Designing a nanobody against a Sphingobacteriaceae helix-turn-helix protein

Our target is a DNA-binding helix-turn-helix protein from Sphingobacteriaceae.

Target sequence: MSSVDLNYKVKINHKYSYPHKFNIPNLKYEIYFITWQVIMSQFRYVKHIRNDDIIKALGQRVRDLRSERKLTMEKLAELSGIDYRQLSYIELGQTDPGLSTLHAIAKGLDITLSFLMDSESLR

Starting nanobody: QVKLQQSGGGLVQPGGSLRLSCAASESISSNNYLGWYRQAPGNQRELVATITSSGRTDYADSVKGRFTISRDNAKNTVYLQMNNLEPGDTAVYYCNLLYDDGTDPLKEYWGQGTQVTVSS

Predicted structure:
């Protein structure tokens, strides 16, 4: 239910091209339909930038650092003050974590955020 | 490769109960995390319940007090006891395993799905 569906709506061009063979019987309904089109096009301009390659690289970086420290996901999540499901989504490359979440994970790993991001695959 | 075999489910009247089971084809260690998700037609898959390797459980607000997740490590099986079922619980239910064996990548497995239909 999350993610790009509301803050982003620039996914599928034909998502805005409904099968618009409406017969709009009079002018006020046509104006109402046009205003809905304008409203929906405004949502198309709310763009959510997502790069799956860097998301996966970040997830792998977190997993590598956690494995080096012999921490379970549950333990790192506890140390970071986040939910372990959220951590699992990050490690699997399924979610794009916010800056505050990354900082919390870095604290849980007992490293700086700068060190967390310092990986060849994240450049 | 772990396989997750689901069983249980079916048609039940509102107020009824069902128990879903999900058995792993291999022994699952203490480094695993099990959960149940569900997906109704036209909706995104949503988390229902999880249980950690230490036994900590968590539930979606919509099912708290009605559903109980449990696991039997000797049988490599996770269960979802669903009580006081409502029509809104109608969905395909999927079990999920996150298996952290210390190797890359982190392993995730899904069961085949089990239909639950709550209807008078």
């Amino acid at each position: 239910m999350s993610s790009v569906d509301l803050n982003y709506k620039v996914k599928i061009n034909h998502k805005y091209s409904y099968p618009h063979k409406f017969n709009i019987p009079n002018l006020k309904y046509e104006i109402y339909f046009i205003t809905w089109q304008v409203i929906m096009s405004q949502f198309r301009y709310v763009k959510h930038i997502r790069n799956d390659d860097i998301i996966k690289a970040l997830g792998q970086r977190v997993r590598d650092l956690r494995s080096e420290r012999k921490l379970t996901m549950e333990k790192l999540a506890e140390l970071s003050g986040i939910d372990y499901r959220q951590l699992s989504y990050i490690e699997l490359g399924q979610t794009d974590p916010g800056l505050s979440t990354l900082h919390a994970i870095a604290k849980g790993l007992d490293i700086t955020l700068s060190f967390l991001m310092d990986s060849e695959s994240l450049r | 490769q772990v396989k997750l075999q689901q069983s249980g489910g079916g048609l039940v009247q509102p107020g009824g109960s069902l128990r879903l089971s999900c058995a792993a084809s291999e022994s699952i260690s203490s480094n695993n995390y099990l959960g149940w998700y569900r997906q109704a037609p036209g909706n995104q898959r949503e988390l229902v319940a999880t249980i950690t390797s230490s036994g900590r459980t968590d539930y979606a607000d919509s099912v708290k007090g009605r559903f109980t997740i449990s696991r039997d490590n000797a049988k490599n099986t996770v269960y979802l006891q669903m009580n006081n079922l409502e029509p809104g619980d109608t969905a395909v239910y999927y079990c999920n395993l996150l298996y952290d064996d210390g190797t890359d990548p982190l392993k995730e497995y899904w069961g085949q799905g089990t239909q639950v239909t709550v209807s008078s």

However plausible they look, all structures and binding outcomes here are computed, not measured.

Design 1. We begin with Tyr33Phe/Ser54Lys, in the nanobody's CDR1 and CDR2, and the pair ranks worse than the starting sequence. One change removes a ring hydroxyl, and the other adds a positive charge. Neither nanobody can be placed reliably on the target, so contacts offer no explanation. The start remains our parent, the best design so far.

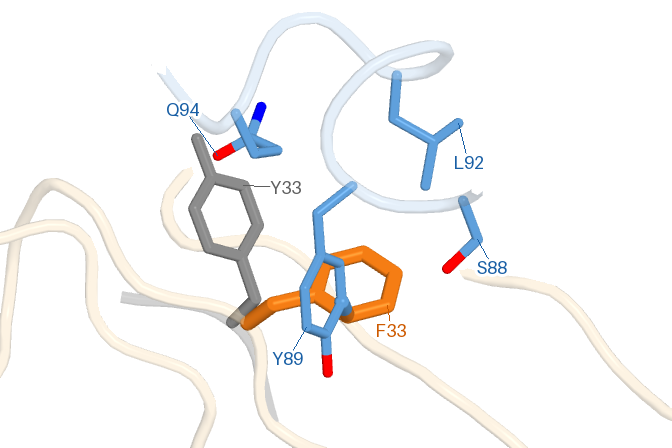
Tyr33Phe, with the old binder laid onto the new pose: the old side chain is gray, the new one orange, and target Ser88, Tyr89, Leu92 and Gln94 blue. Here and below, any dashes link polar atoms that lie close in one sampled model; the description keeps to bonds found in a majority of the models.

Design 2. Gly102Leu, in CDR3, ranks far better and becomes the parent. We now have a credible complex, in which the backbone of Leu102 hydrogen-bonds to target Ser67. Glycine could make that bond too, so the benefit may come from leucine restricting a flexible loop or offering more nonpolar surface.

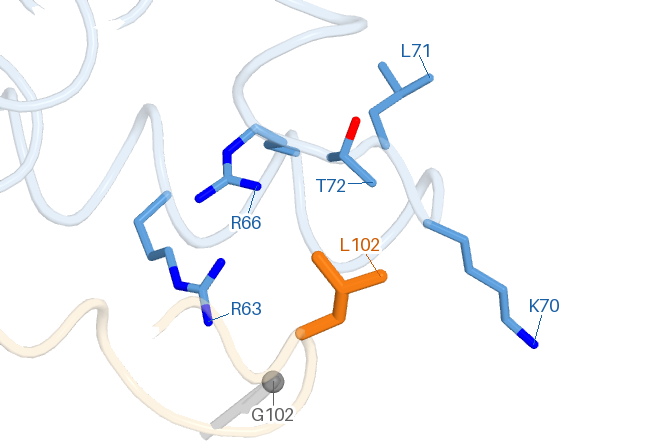
Gly102Leu, shown with target Arg63, Arg66, Lys70, Leu71 and Thr72.

Design 3. With Asn31Phe/Leu106Pro, the nanobody ranks far worse and no longer docks convincingly. In the parent, Asn31 of CDR1 has no consistent partner, while Leu106 of CDR3 rests against target Met73, Ser88 and Leu92. Proline would shorten that reach and constrain the backbone, making it the likelier culprit, though the changes are not tested separately.

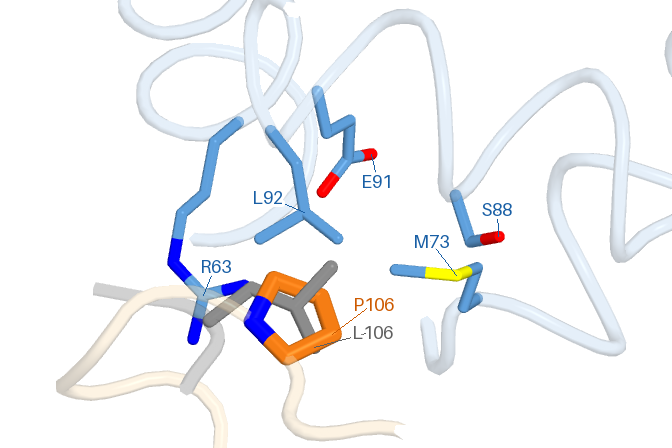
Leu106Pro, with target Arg63, Met73, Ser88, Glu91 and Leu92.

Design 4. In CDR2, Thr50Tyr ranks far worse than the parent. Threonine hydrogen-bonds to target Tyr84 and lies against Arg85; tyrosine touches both but loses the bond. Binder Tyr37 and Asn96 also lose their hydrogen bonds to target Tyr89 and Arg85, respectively, and binder Thr52 leaves Tyr84. The large ring probably crowds this patch.

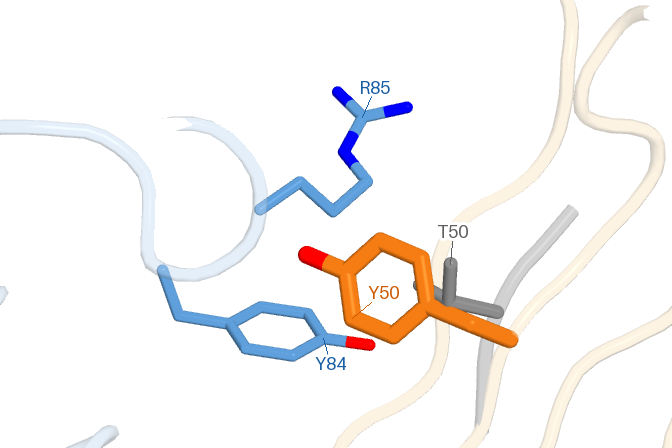
Thr50Tyr beside target Tyr84 and Arg85.

Design 5. Next comes Ile28Leu/Thr50Ser, which ranks better, so both changes carry forward. Position 28, in CDR1, has no lasting contact with the target before or after. Ser50 keeps the hydrogen bond to target Tyr84 while giving up threonine's contact with Arg85. A small hydroxyl side chain seems sufficient here, but we cannot assign the gain to either change.

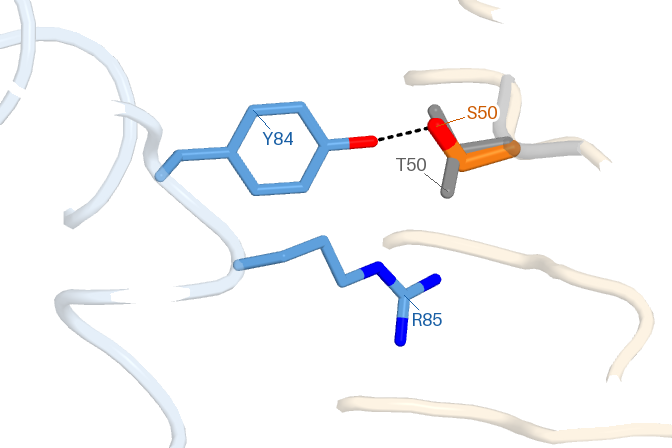
Thr50Ser near target Tyr84 and Arg85, with the old binder laid onto the new pose.

Design 6. Tyr33Met, in CDR1, gives a design that ranks far worse. Tyrosine sits against target Met73, Glu74 and Tyr84 and hydrogen-bonds to the Glu74 backbone, whereas methionine keeps only the Tyr84 contact. The hydrogen bonds from binder Leu34 to target Arg85 and from Ser50 to Tyr84 disappear as well. New ones from binder Thr52 and Ser54 to Glu74 do not compensate, suggesting that tyrosine's ring and hydroxyl help seat this whole region.

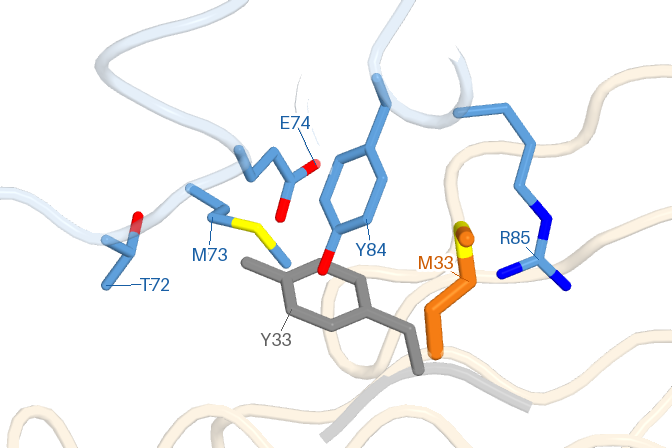
Tyr33Met, with target Thr72, Met73, Glu74, Tyr84 and Arg85.

Design 7. Back in CDR3, Pro105Asp ranks better and is kept. Proline only grazes target Arg63, while aspartate hydrogen-bonds to target Gln60. Nearby, binder Leu102 gains contact with target Leu71, and binder Leu106 with Arg63. The new bond and closer fit apparently outweigh the cost of placing a negative charge near target Asp64.

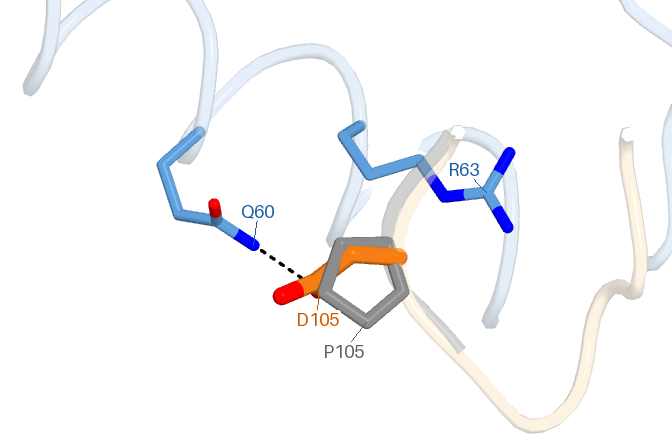
Pro105Asp beside target Gln60 and Arg63.

Design 8. Against this new parent, the CDR3 pair Asp105Thr/Glu108Gln ranks far worse. Thr105 loses the bond to target Gln60 and merely brushes Arg63. Where Glu108 leans on target Leu92 and hydrogen-bonds to Gln94, glutamine hardly reaches either. Binder Asp101, Leu102 and Leu106 lose contacts too. Each change removes a negative charge and a hydrogen bond, so either or both could be responsible.

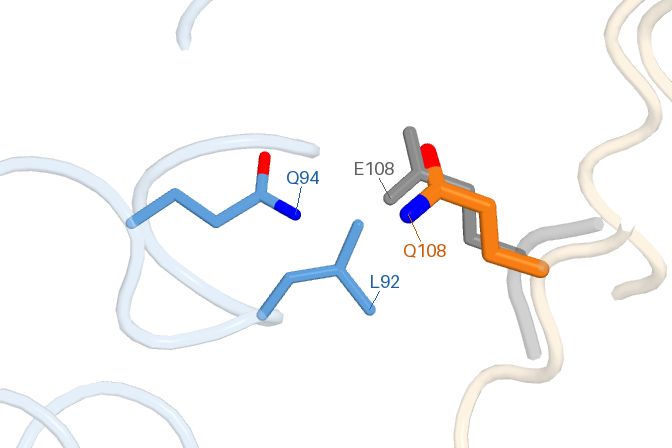
Glu108Gln beside target Leu92 and Gln94.

Design 9. Leu106Gly ranks far worse. The parent's leucine nestles among target Arg63, Met73, Ser88 and Leu92, and glycine holds on to none of them. The damage spreads, including loss of the salt bridge between binder Asp100 and target Arg63. We can infer that this hydrophobic side chain anchors CDR3, which also fits the result with proline.

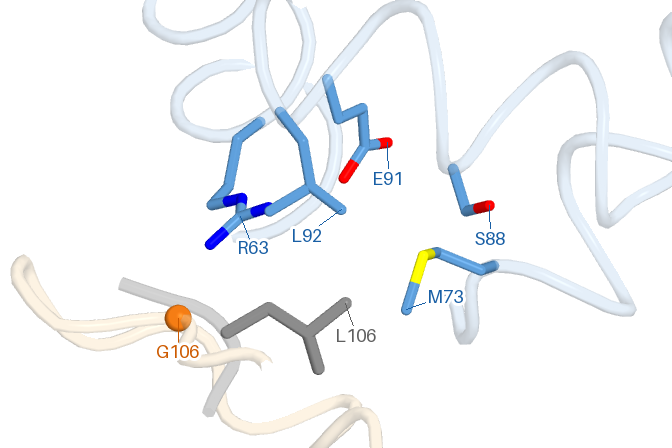
Leu106Gly, with target Arg63, Met73, Ser88, Glu91 and Leu92.

Design 10. When we try Asp105Tyr, the design ranks worse. The ring lies against target Gln60 without aspartate's hydrogen bond, and binder Leu106 loses touch with target Arg63. Removing the like charge near target Asp64 is evidently not enough; a short, hydrogen-bonding carboxylate seems to suit this spot better.

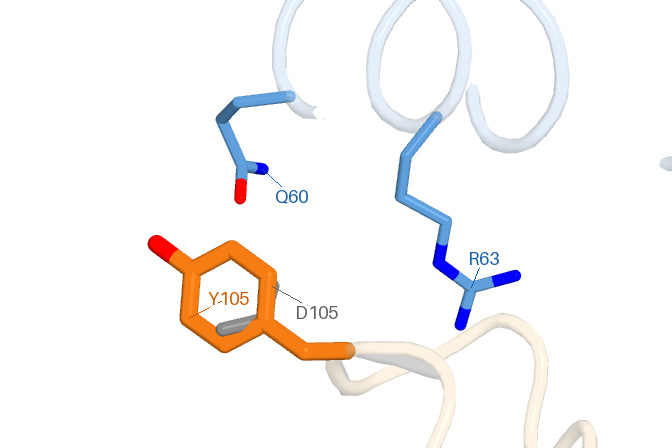
Asp105Tyr beside target Gln60 and Arg63.

Design 11. Asp101Tyr/Leu102Gly, at neighbouring CDR3 positions, ranks far worse. Tyr101 loses aspartate's backbone hydrogen bond to target Arg63. Gly102 retains the backbone bond to target Ser67 but lacks leucine's packing against Lys70 and Leu71, and contacts from binder Asp100, Asp105 and Leu106 also go. We cannot divide the blame, but the Ser67 bond alone does not preserve the ranking.

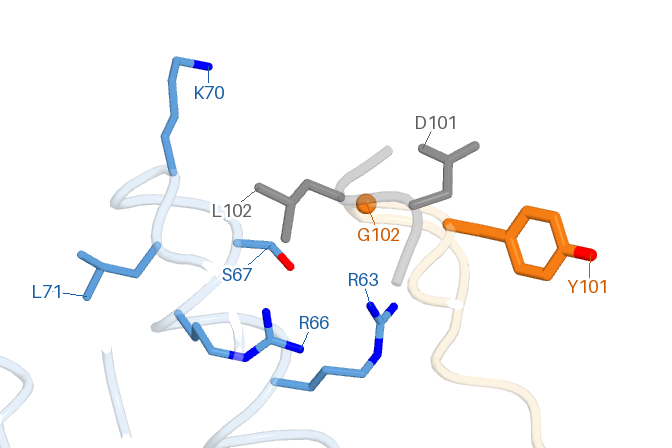
Asp101Tyr/Leu102Gly, with target Arg63, Arg66, Ser67, Lys70 and Leu71.

Design 12. Tyr33Lys/Leu98Glu, spanning CDR1 and CDR3, ranks far worse and leaves no trustworthy model of the complex. Both original residues touch target Met73, and Leu98 also meets Arg85 and Ser88. Putting charges into this closely packed area probably costs too much, since they must shed water to fit.

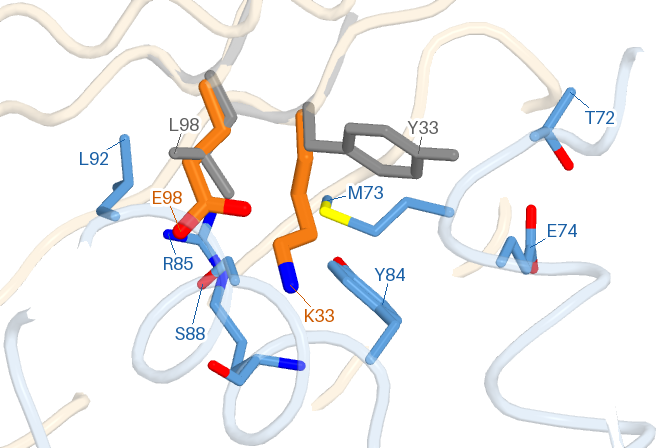
Tyr33Lys/Leu98Glu laid onto the parent's pose, with target Thr72, Met73, Glu74, Tyr84, Arg85, Ser88 and Leu92.

Design 13. The CDR3 change Asp100Gly ranks far worse. Aspartate forms salt bridges with target Arg63 and Arg66 and hydrogen-bonds to the Met73 backbone, while glycine makes no stable contact. Binder Asp101 picks up a salt bridge to Arg66, but its backbone bond to Arg63 goes, as does the bond from binder Asp105 to Gln60. The exact placement of the negative charge appears to matter.

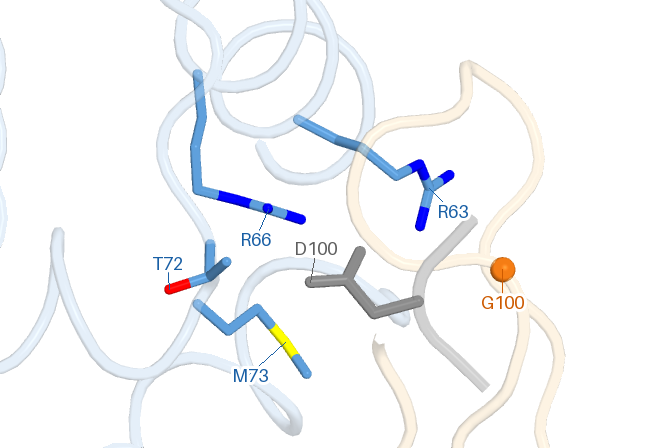
Asp100Gly, with target Arg63, Arg66, Thr72 and Met73.

Design 14. With Leu98Gln, the design ranks far worse, and its position on the target becomes uncertain. Glutamine is roughly leucine's size but polar, so the site formed by target Met73, Arg85 and Ser88 seems to need a hydrophobic partner. That agrees with design 12, and shows that changing position 98 alone can unsettle the predicted complex.

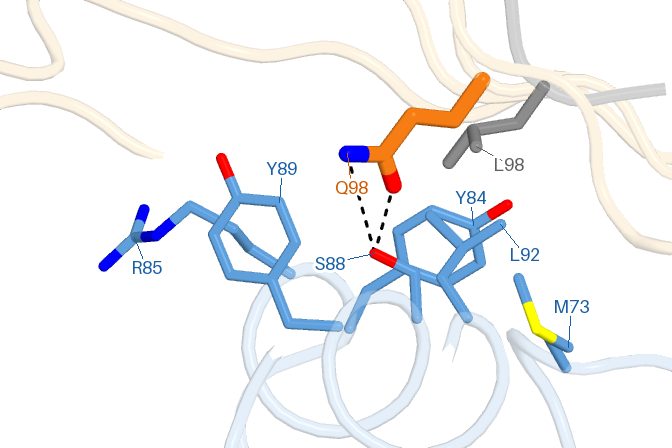
Leu98Gln, with target Met73, Tyr84, Arg85, Ser88, Tyr89 and Leu92.

Design 15. Ser50Lys, in CDR2, ranks worse. Lysine forms a salt bridge with target Asp83 and still touches Tyr84, but serine's hydrogen bond is gone, and binder framework residue Leu47 loses contact with target Arg85. As with tyrosine here, a larger side chain seems to disturb more than it adds.

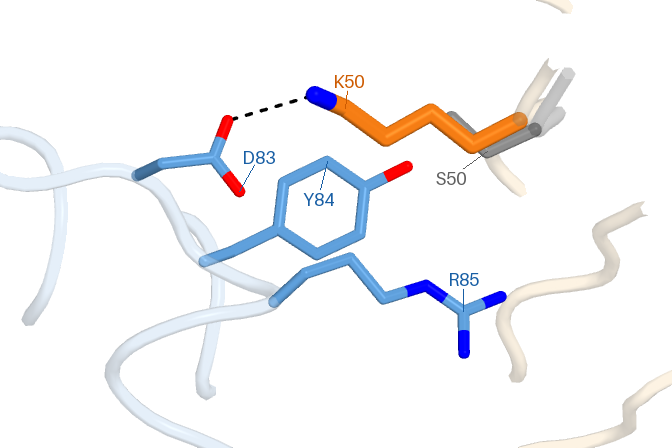
Ser50Lys beside target Asp83, Tyr84 and Arg85.

Our best overall is design 7, carrying Ile28Leu/Thr50Ser/Gly102Leu/Pro105Asp. It ranks far better than the start and has a confidently predicted interface.

Final sequence: QVKLQQSGGGLVQPGGSLRLSCAASESLSSNNYLGWYRQAPGNQRELVASITSSGRTDYADSVKGRFTISRDNAKNTVYLQMNNLEPGDTAVYYCNLLYDDLTDDLKEYWGQGTQVTVSS

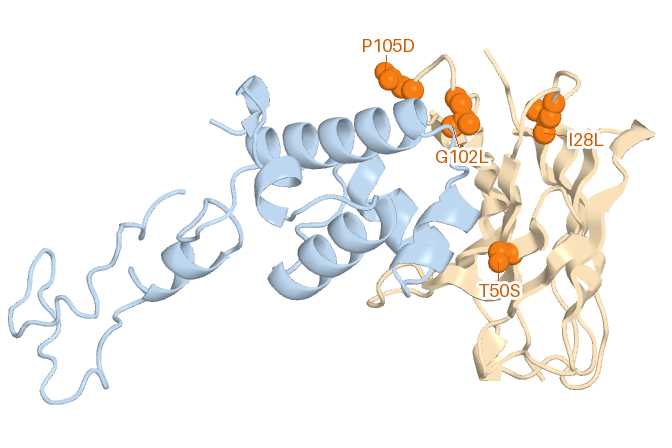
The final complex, with the target pale blue, the binder pale orange, and the side chains of Ile28Leu/Thr50Ser/Gly102Leu/Pro105Asp as orange spheres.

So what does this target want from a binder? The predictions favor a CDR3 that combines hydrophobic packing with well-placed acids. Leu98 and Leu106 cover the surface around target Met73 and Ser88, while Leu102, the change behind the largest gain, lies against Lys70 and Leu71. Binder Asp100 pairs with target Arg63 and Arg66, and Asp105 hydrogen-bonds to Gln60. Binder Asp101 and Glu108 may matter too, although neither is changed alone.

Around target Tyr84, the predictions favor tyrosine at binder position 33 and a small hydroxyl side chain at 50. Binder Leu34, Tyr37 and Asn96 add hydrogen bonds to neighbouring target Arg85, but those positions remain untested. The predictions argue against bulk at 50, polar or charged residues at 98, loss of the ring at 33, and glycine at 100, 102 or 106. Even a new salt bridge can leave a design ranking worse when established contacts are lost.